# Designing a minibinder against a plant thioglucosidase

The target is a thioglucosidase from a rosid plant, and the sequence shown may cover just one domain of it. The binder is a 71-residue miniprotein. Every structure and outcome here comes from a model's prediction rather than an experiment.

Target sequence: MVNHVKDGRLPTFTPEESSMLKGSYDFIGINYYSSSYVKDVPCATENISMSTDSCVMVIGERNGVPIGPKAGSDWLLIYPKGIRDLLLYAKFKFNDPVLYITENGVDEANLGQIFLNDDLRIDYYTHHLKMVQDAISMGVHVKGYFAWSLLDNFEWAEGYTVRFGLVFVDFENGRKRYPKKSARWFRRWLKGDYNGTNQQVAVI

Starting binder: MKTFTVSAKKSKEDVFDALKELLKKDFGVKEAKLFPDLDGDDEDGILAVVAVATPEDGGEIYVETYNVKVN

The predicted pose of the binder on its target:
């Protein structure tokens, strides 16, 4: 889920989305990667239905100040506070549910060579995990966190042009695998920072 | 990021109460839940606060972070 901030506010779920989250589920899962601003703009054409599609522009800055640094994908704007904001929103919107963070992660561009020194990814996880811990301290019932991803892989519309993995995969040479710096960092984080808590943390 | 200046006693609860009153009075907020921003700056006289606000006009709840300077 991409967090869109309109006029300094988080985007809202529709009534249909809220209804569809009820029923036969044991928890609510949240995928979070990025935040952006949205701005109302005139529709490019006349409205032809009884309701209008939202006429908004998704932008990466406000008053010349970017919401956050850009990662490998153009849509991925790094904003760690967005995961805390989204968790708090879910807590109060949905009457304090059990939450899992089912995807969280960052990419770099695939430049056609082995790249293992991924400090950007370490910074991303450091700050996002701190924001998750803050939300927990504020009473959000986060039961699990699942990092995206263990291996570089196919990324939908971006394909192989970006890499999300803790482990580099050489697509051009037999898919050989090389742990990135972030893999060792994440292993150490799991040993030091997660001990003594009742949350599940995994890499998918 | 918005910064407010409030007149409050020195306690954290007094600062939160002052911010809640400011939000209700001047920003159309019906109710706010406030939390210390643990990732905020610890500058002298400035407290970072995370607010979950319910608008008076029946709008959607929102989350905003404020810097609060106490006179």
């Amino acid at each position: 889920m991409v967090n869109h901030v309109k006029d300094g506010r988080l985007p809202t779920f529709t009534p249909e989305e809220s209804s569809m989250l009820k029923g036969s589920y044991d928890f609510i899962g949240i995928n979070y990667y990025s935040s952006s601003y949205v701005k109302d703009v005139p529709c490019a054409t006349e409205n032809i239905s009884m309701s209008t599609d939202s006429c908004v522009m998704v932008i990466g800055e406000r008053n010349g100040v970017p919401i956050g640094p850009k990662a490998g994908s153009d849509w991925l704007l790094i904003y760690p506070k967005g995961i805390r904001d989204l968790l708090l929103y879910a807590k109060f919107k949905f009457n304090d549910p059990v939450l899992y963070i089912t995807e969280n992660g960052v990419d770099e561009a695939n430049l056609g060579q082995i790249f293992l020194n991924d400090d950007l990814r370490i910074d991303y996880y450091t700050h996002h995990l701190k924001m998750v811990q803050d939300a927990i301290s504020m009473g959000v019932h986060v039961k699990g966190y699942f990092a995206w991803s263990l291996l570089d892989n196919f990324e939908w519309a971006e394909g192989y042009t970006v890499r999300f993995g803790l482990v580099f995969v050489d697509f051009e040479n037999g898919r050989k695998r090389y742990p990135k710096k972030s893999a060792r960092w994440f292993r150490r984080w799991l040993k030091g920072d997660y001990n003594g808590t009742n949350q599940q943390v995994a890499v998918i | 990021m918005k910064t407010f200046t409030v007149s409050a006693k020195k306690s954290k609860e007094d600062v939160f109460d002052a911010l809640k009153e400011l939000l209700k009075k001047d920003f159309g907020v019906k109710e706010a839940k406030l939390f210390p921003d643990l990732d905020g700056d610890d500058e002298d006289g400035i407290l970072a606060v995370v607010a979950v606000a319910t608008p008076e006009d029946g709008g959607e709840i929102y989350v905003e972070t404020y810097n609060v300077k106490v006179n």

The site lies on the target's helices. It mixes hydrophobic and aromatic residues (Leu88, Tyr89, Phe92, Met131, Met138) with charged and polar ones (Lys81, Arg84, Asp85, Lys93, Lys130, Asp134, Ser137). Each variant edits the best design so far and is compared with it.

## Variant 1

Should we expect Asp39Ser to boost binding?

Result: Yes, a boost is predicted, and the edit is kept. In this binder loop, aspartate lies against target Lys130 and Met131, while serine touches only Met131. That does not explain the gain, though shedding a negative charge near target Asp134 may help.

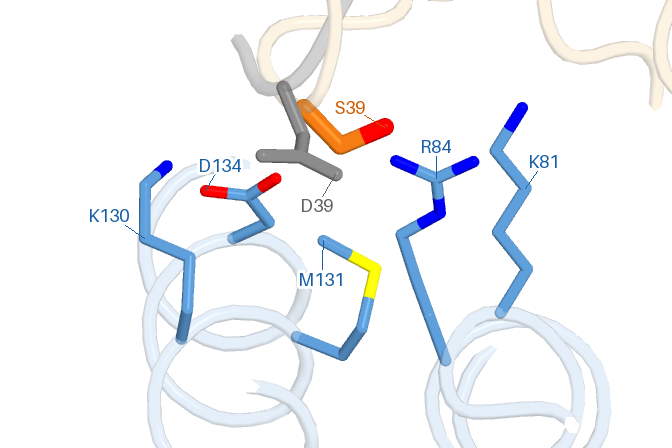
Asp39Ser near target Lys130, Met131 and Asp134, with the old side chain gray, the new one orange and target residues blue, as in all close-ups. Dashes in these pictures mark polar contacts in a single prediction; some don't hold up in repeat predictions, and the text doesn't count them.

## Variant 2

Does Lys33Ile/Phe35Ser make the binder stick better?

Result: No, predicted binding is far worse, and the binder has no reliable placement. Both original residues, on strand 2, rest against target Phe92, and Phe35 also reaches Leu88 and Met138. Serine probably cannot cover this hydrophobic patch, although Lys33Ile may contribute too.

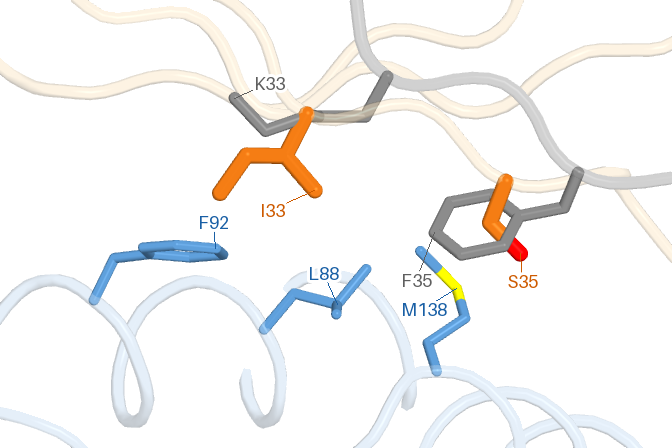
Lys33Ile/Phe35Ser beside target Leu88, Phe92 and Met138.

## Variant 3

Is Asp37Ser/Leu38Phe/Ser39Gln/Val52Ala bad news for binding?

Result: Yes, predicted binding suffers badly, leaving the pose uncertain. The loop edits remove Asp37's salt bridges to target Lys81 and Arg84 and enlarge two neighbouring side chains. On strand 3, alanine shortens a valine that meets target Leu88 and Phe92. Any of these could matter.

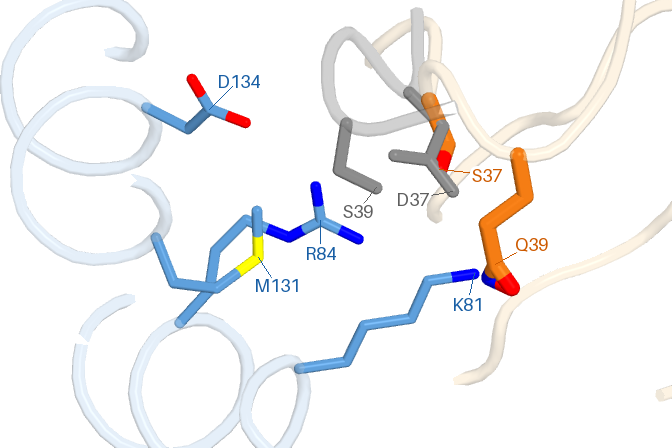
Asp37Ser and Ser39Gln, overlaid on the earlier pose, near target Lys81, Arg84, Met131 and Asp134.

## Variant 4

Does Glu60Asp/Thr65Asp bind more tightly or more loosely?

Result: More tightly, by prediction, and both edits carry forward. In its loop, Asp60 retains glutamate's hydrogen bond to target Tyr89 and salt bridge to Lys93. On strand 4, Thr65 only grazes target Arg84, whereas Asp65 forms salt bridges with Lys81 and Arg84, despite the nearby Asp85. These new charge pairs plausibly explain the gain, but neither edit is tested alone.

Elsewhere, binder Ser39 gains a hydrogen bond to target Asp134, Leu38 settles against that same residue, and Val50 meets Arg84. Binder Val63 loses contact with Tyr89.

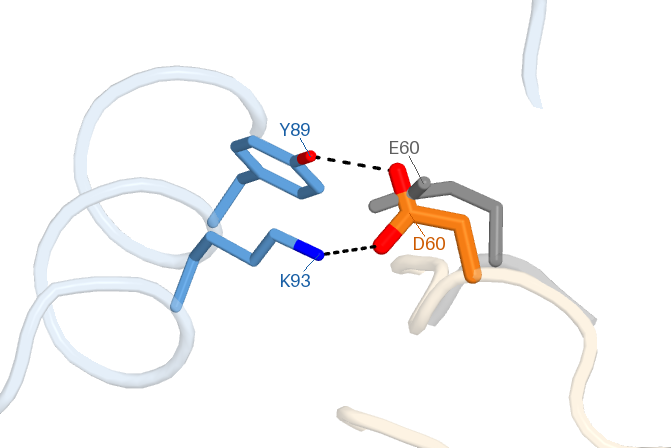
Glu60Asp beside target Tyr89 and Lys93, with the old binder overlaid on the new pose.

## Variant 5

What happens to affinity with Phe35Lys/Tyr62Trp/Val63Thr/Glu64Asp?

Result: Predicted affinity falls steeply, and no dependable pose emerges. Lysine puts a charge where Phe35 covers target Phe92 and Met138. Threonine adds a hydroxyl where Val63, on strand 4, meets target Leu10, Asp85 and Leu88. Both seem poor matches for hydrophobic surface, though the edits at 62 and 64, near target Arg9, may also count.

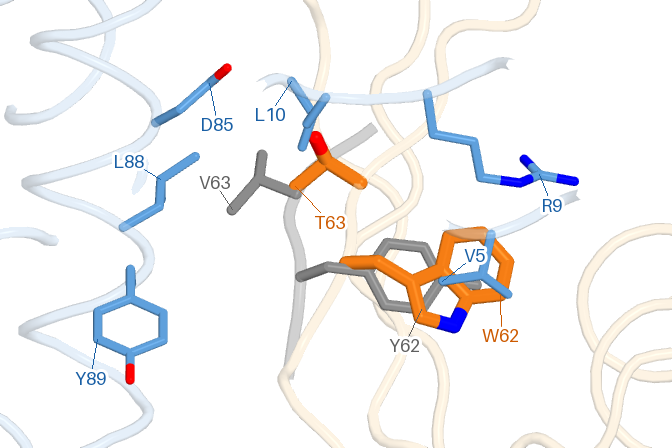
Tyr62Trp and Val63Thr, overlaid on the earlier pose, near target Arg9, Leu10, Asp85 and Leu88.

## Variant 6

What would you expect from Lys9Ser/Leu38Pro?

Result: Expect stronger binding; this becomes the best design so far. Binder position 9, in a loop, makes no lasting target contact either way. Pro38 keeps leucine's contact with target Asp134 and adds Met138. Proline may also stiffen its loop, though a contribution from Ser9 cannot be excluded.

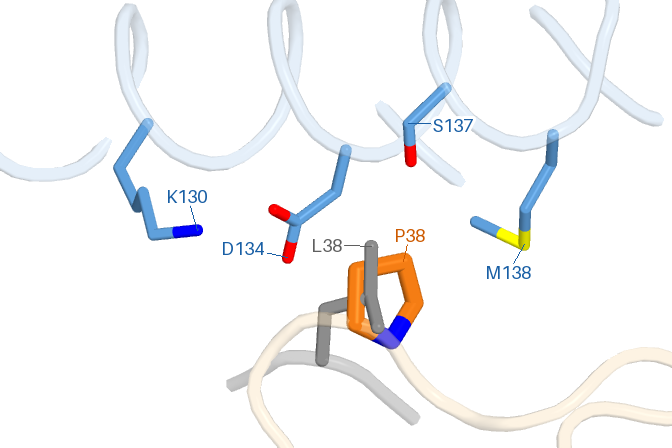
Leu38Pro near target Lys130, Asp134, Ser137 and Met138.

## Variant 7

Should we expect Ser39Tyr/Val52Asp/Ile61Asp/Tyr62Trp to boost binding?

Result: No, expect a steep decline, with no trustworthy pose. Val52 and the loop residue Ile61 flank target Phe92, and burying aspartates there is probably costly. Bulky tyrosine also replaces a serine that hydrogen-bonds to target Lys130 and Asp134, while tryptophan enlarges the ring beside Arg9.

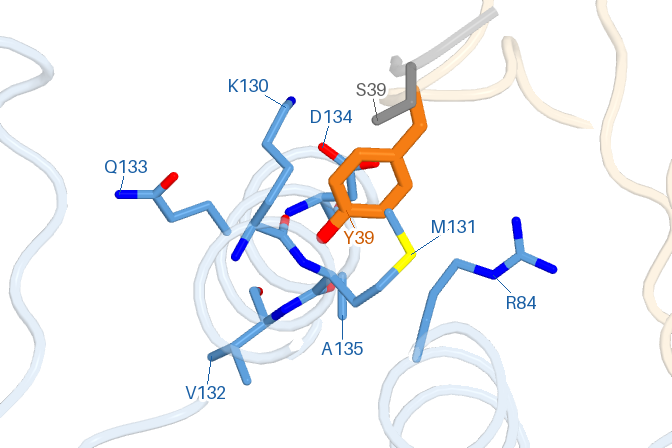
Ser39Tyr, overlaid on the earlier pose, near target Lys130, Met131 and Asp134.

## Variant 8

Does Phe35Leu/Asp37Ser make the binder stick better?

Result: No, predicted binding is worse. Leu35 still meets target Phe92 but loses Met138, and binder Val52 loses Leu88. Ser37 removes a like-charge pairing with target Asp134 and only brushes Met138, while binder Asp65 gains packing against Lys81. The thinner hydrophobic coverage seems to outweigh any benefit.

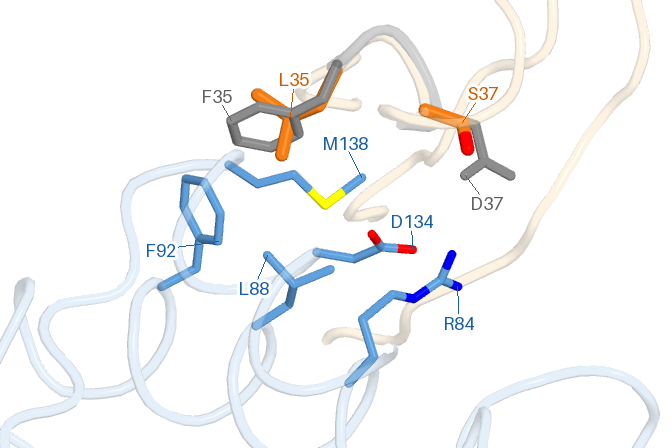
Phe35Leu/Asp37Ser near target Leu88, Phe92, Asp134 and Met138.

## Variant 9

Is Phe35Leu/Tyr62Asp bad news for binding?

Result: Yes, predicted binding suffers greatly, and the placement becomes uncertain. Phe35's ring is again removed from target Phe92 and Met138, now along with Tyr62's ring beside Arg9. The larger loss than in variant 8 suggests that Tyr62 matters, although that variant also changes position 37.

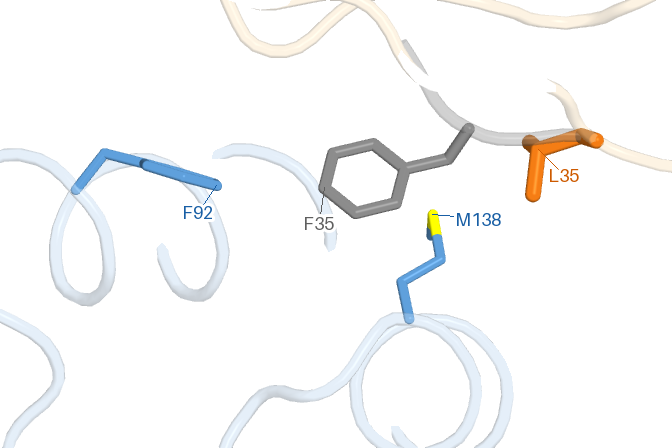
Phe35Leu, overlaid on the earlier pose, beside target Phe92 and Met138.

## Variant 10

Does Ile61Val/Val63Thr bind more tightly or more loosely?

Result: More loosely, the model predicts. Ile61 spans target Tyr89, Phe92 and Lys93, but the shorter valine reaches only Tyr89. Thr63 stays against target Asp85 and gives up Leu88. Each edit removes hydrophobic contact, so both may contribute.

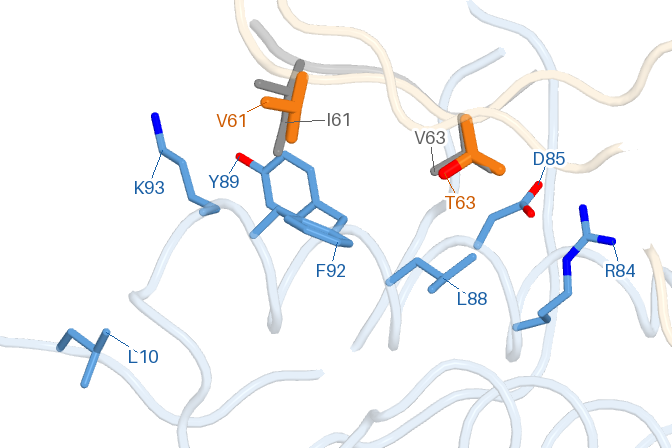
Ile61Val/Val63Thr near target Asp85, Leu88, Tyr89, Phe92 and Lys93.

## Variant 11

What happens to affinity with Phe35Glu/Asp37Glu/Val52Ile/Ile61Leu?

Result: Predicted affinity drops sharply, and the model cannot settle on a pose. Glu35 brings a charge to target Phe92 and Met138, making it the leading suspect. Glu37 keeps a negative charge near target Asp134. The edits at 52 and 61 preserve hydrophobic character around Phe92, and their own effects cannot be read here.

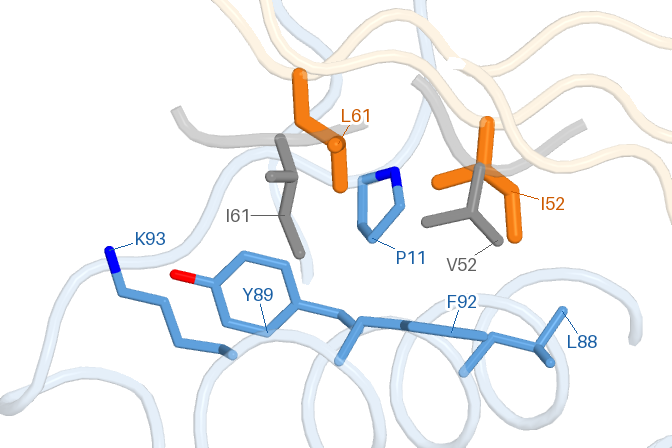
Val52Ile and Ile61Leu, overlaid on the earlier pose, near target Leu88, Tyr89, Phe92 and Lys93.

## Variant 12

What would you expect from Phe27Leu/Tyr62Phe/Glu64Ile/Asp65Gln?

Result: Expect much weaker binding, without a reliable pose. Neutral glutamine cannot replace Asp65's salt bridges to target Lys81 and Arg84, a likely cost. The variant also removes a hydroxyl and a negative charge near target Arg9, and alters Phe27, a binder loop residue with no regular target contact.

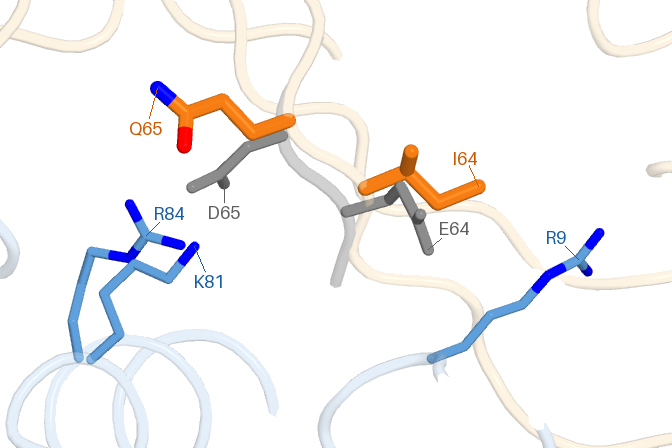
Glu64Ile and Asp65Gln, overlaid on the earlier pose, near target Arg9, Lys81 and Arg84.

## Variant 13

Should we expect Ser7Lys/Glu21Ala/Ile61Leu/Asn71Val to boost binding?

Result: Yes, a boost is predicted, and all four edits are kept. Leu61 meets target Tyr89, Phe92 and Lys93, just as isoleucine does. Binder positions 7 (strand 1), 21 (helix 1) and 71 (strand 4) have no consistent target contact. The contacts leave the gain unexplained, but Leu61 evidently fits, so it is unlikely to be the main problem in variant 11.

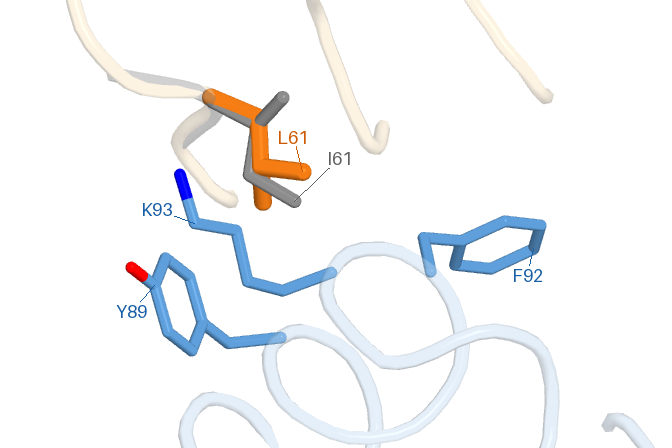
Ile61Leu beside target Tyr89, Phe92 and Lys93.

## Variant 14

Does Ser39Val/Leu61Glu make the binder stick better?

Result: No, predicted binding is far worse. Val39 touches target Lys130 but cannot make serine's hydrogen bond to Asp134. Glu61 loses target Phe92 and only skims Tyr89 and Lys93. Even with a lysine nearby, this position appears to need hydrophobic bulk more than an opposite charge.

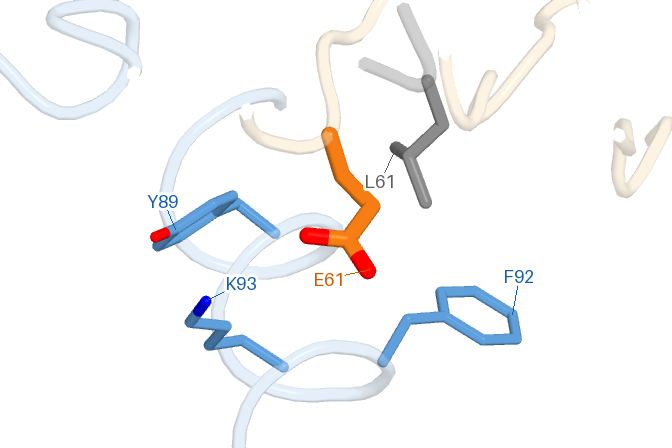
Leu61Glu beside target Tyr89, Phe92 and Lys93.

## Variant 15

Is Asp37Asn/Val63Ile bad news for binding?

Result: No, predicted binding stays about level, and the edits are not kept. Asn37 removes the like charge near target Asp134 and makes only glancing contact there and at Arg84. Ile63 retains target Asp85 and Leu88 and adds Tyr89. The contacts do not show why these apparent benefits bring no net gain.

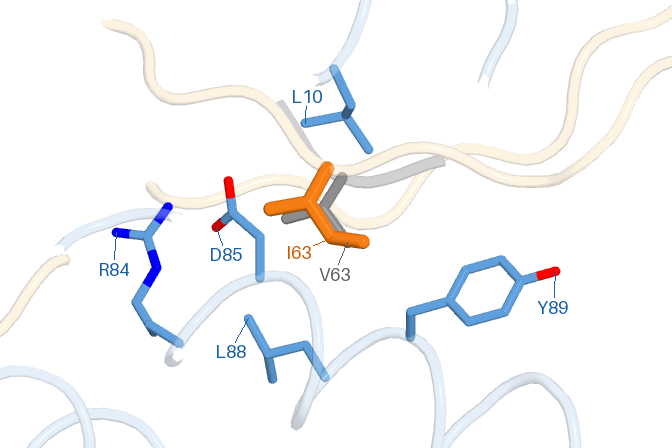
Val63Ile near target Asp85, Leu88 and Tyr89.

## Variant 16

Does Lys33Glu/Val52Ala bind more tightly or more loosely?

Result: Much more loosely, by prediction. Glu33 still lies against target Phe92, but with the charge reversed. Ala52 keeps Phe92 and loses Leu88. A gap in the hydrophobic packing is a plausible cause, though the charge reversal could share the blame.

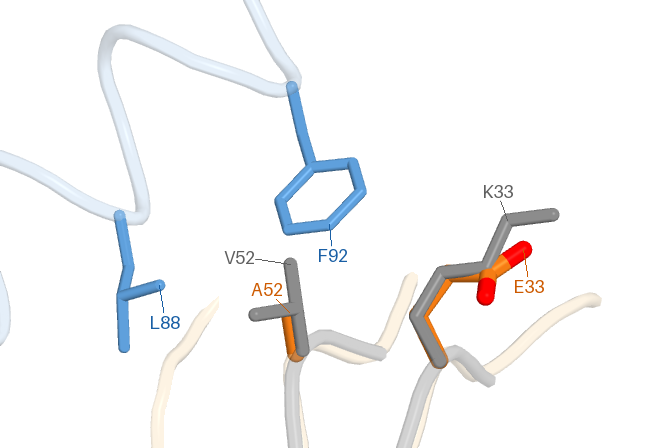
Lys33Glu/Val52Ala beside target Leu88 and Phe92.

## The best design

Variant 13 is the best overall, predicted to bind far better than the start and with a confidently modelled interface. It carries Ser7Lys/Lys9Ser/Glu21Ala/Leu38Pro/Asp39Ser/Glu60Asp/Ile61Leu/Thr65Asp/Asn71Val.

Final binder: MKTFTVKASKSKEDVFDALKALLKKDFGVKEAKLFPDPSGDDEDGILAVVAVATPEDGGDLYVEDYNVKVV

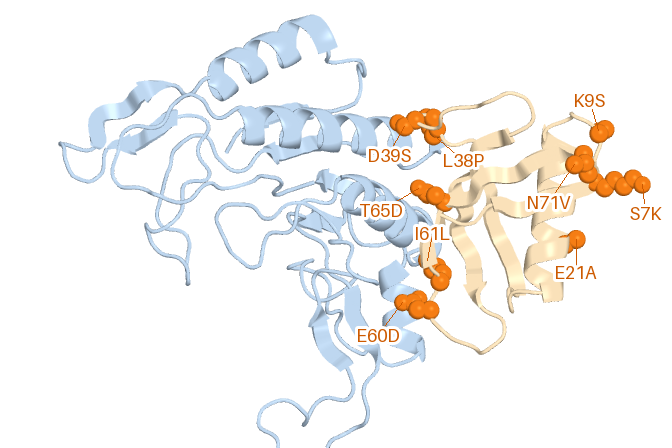
The final complex, with the target pale blue, the binder pale orange and side chains that differ from the start as orange spheres.

## What this target wants

The predictions favor hydrophobic coverage of target Leu88, Tyr89, Phe92 and Met138. On the binder, that means phenylalanine at 35, valine at 52, leucine or isoleucine at 61, and valine or isoleucine at 63.

Around this core, they favor Asp65 facing target Lys81 and Arg84, and an acidic residue at 60 for Tyr89 and Lys93. In the loop beside target Asp134, they favor Pro38 and a small, hydrogen-bonding Ser39. Lys33 and Tyr62 are worth retaining, since every variant that changes either fares far worse.

Avoid shrinking the core side chains or making them polar or charged, enlarging Ser39, and neutralizing Asp65. Only Asp39Ser is tested alone, so the other preferences are inferred from combined edits.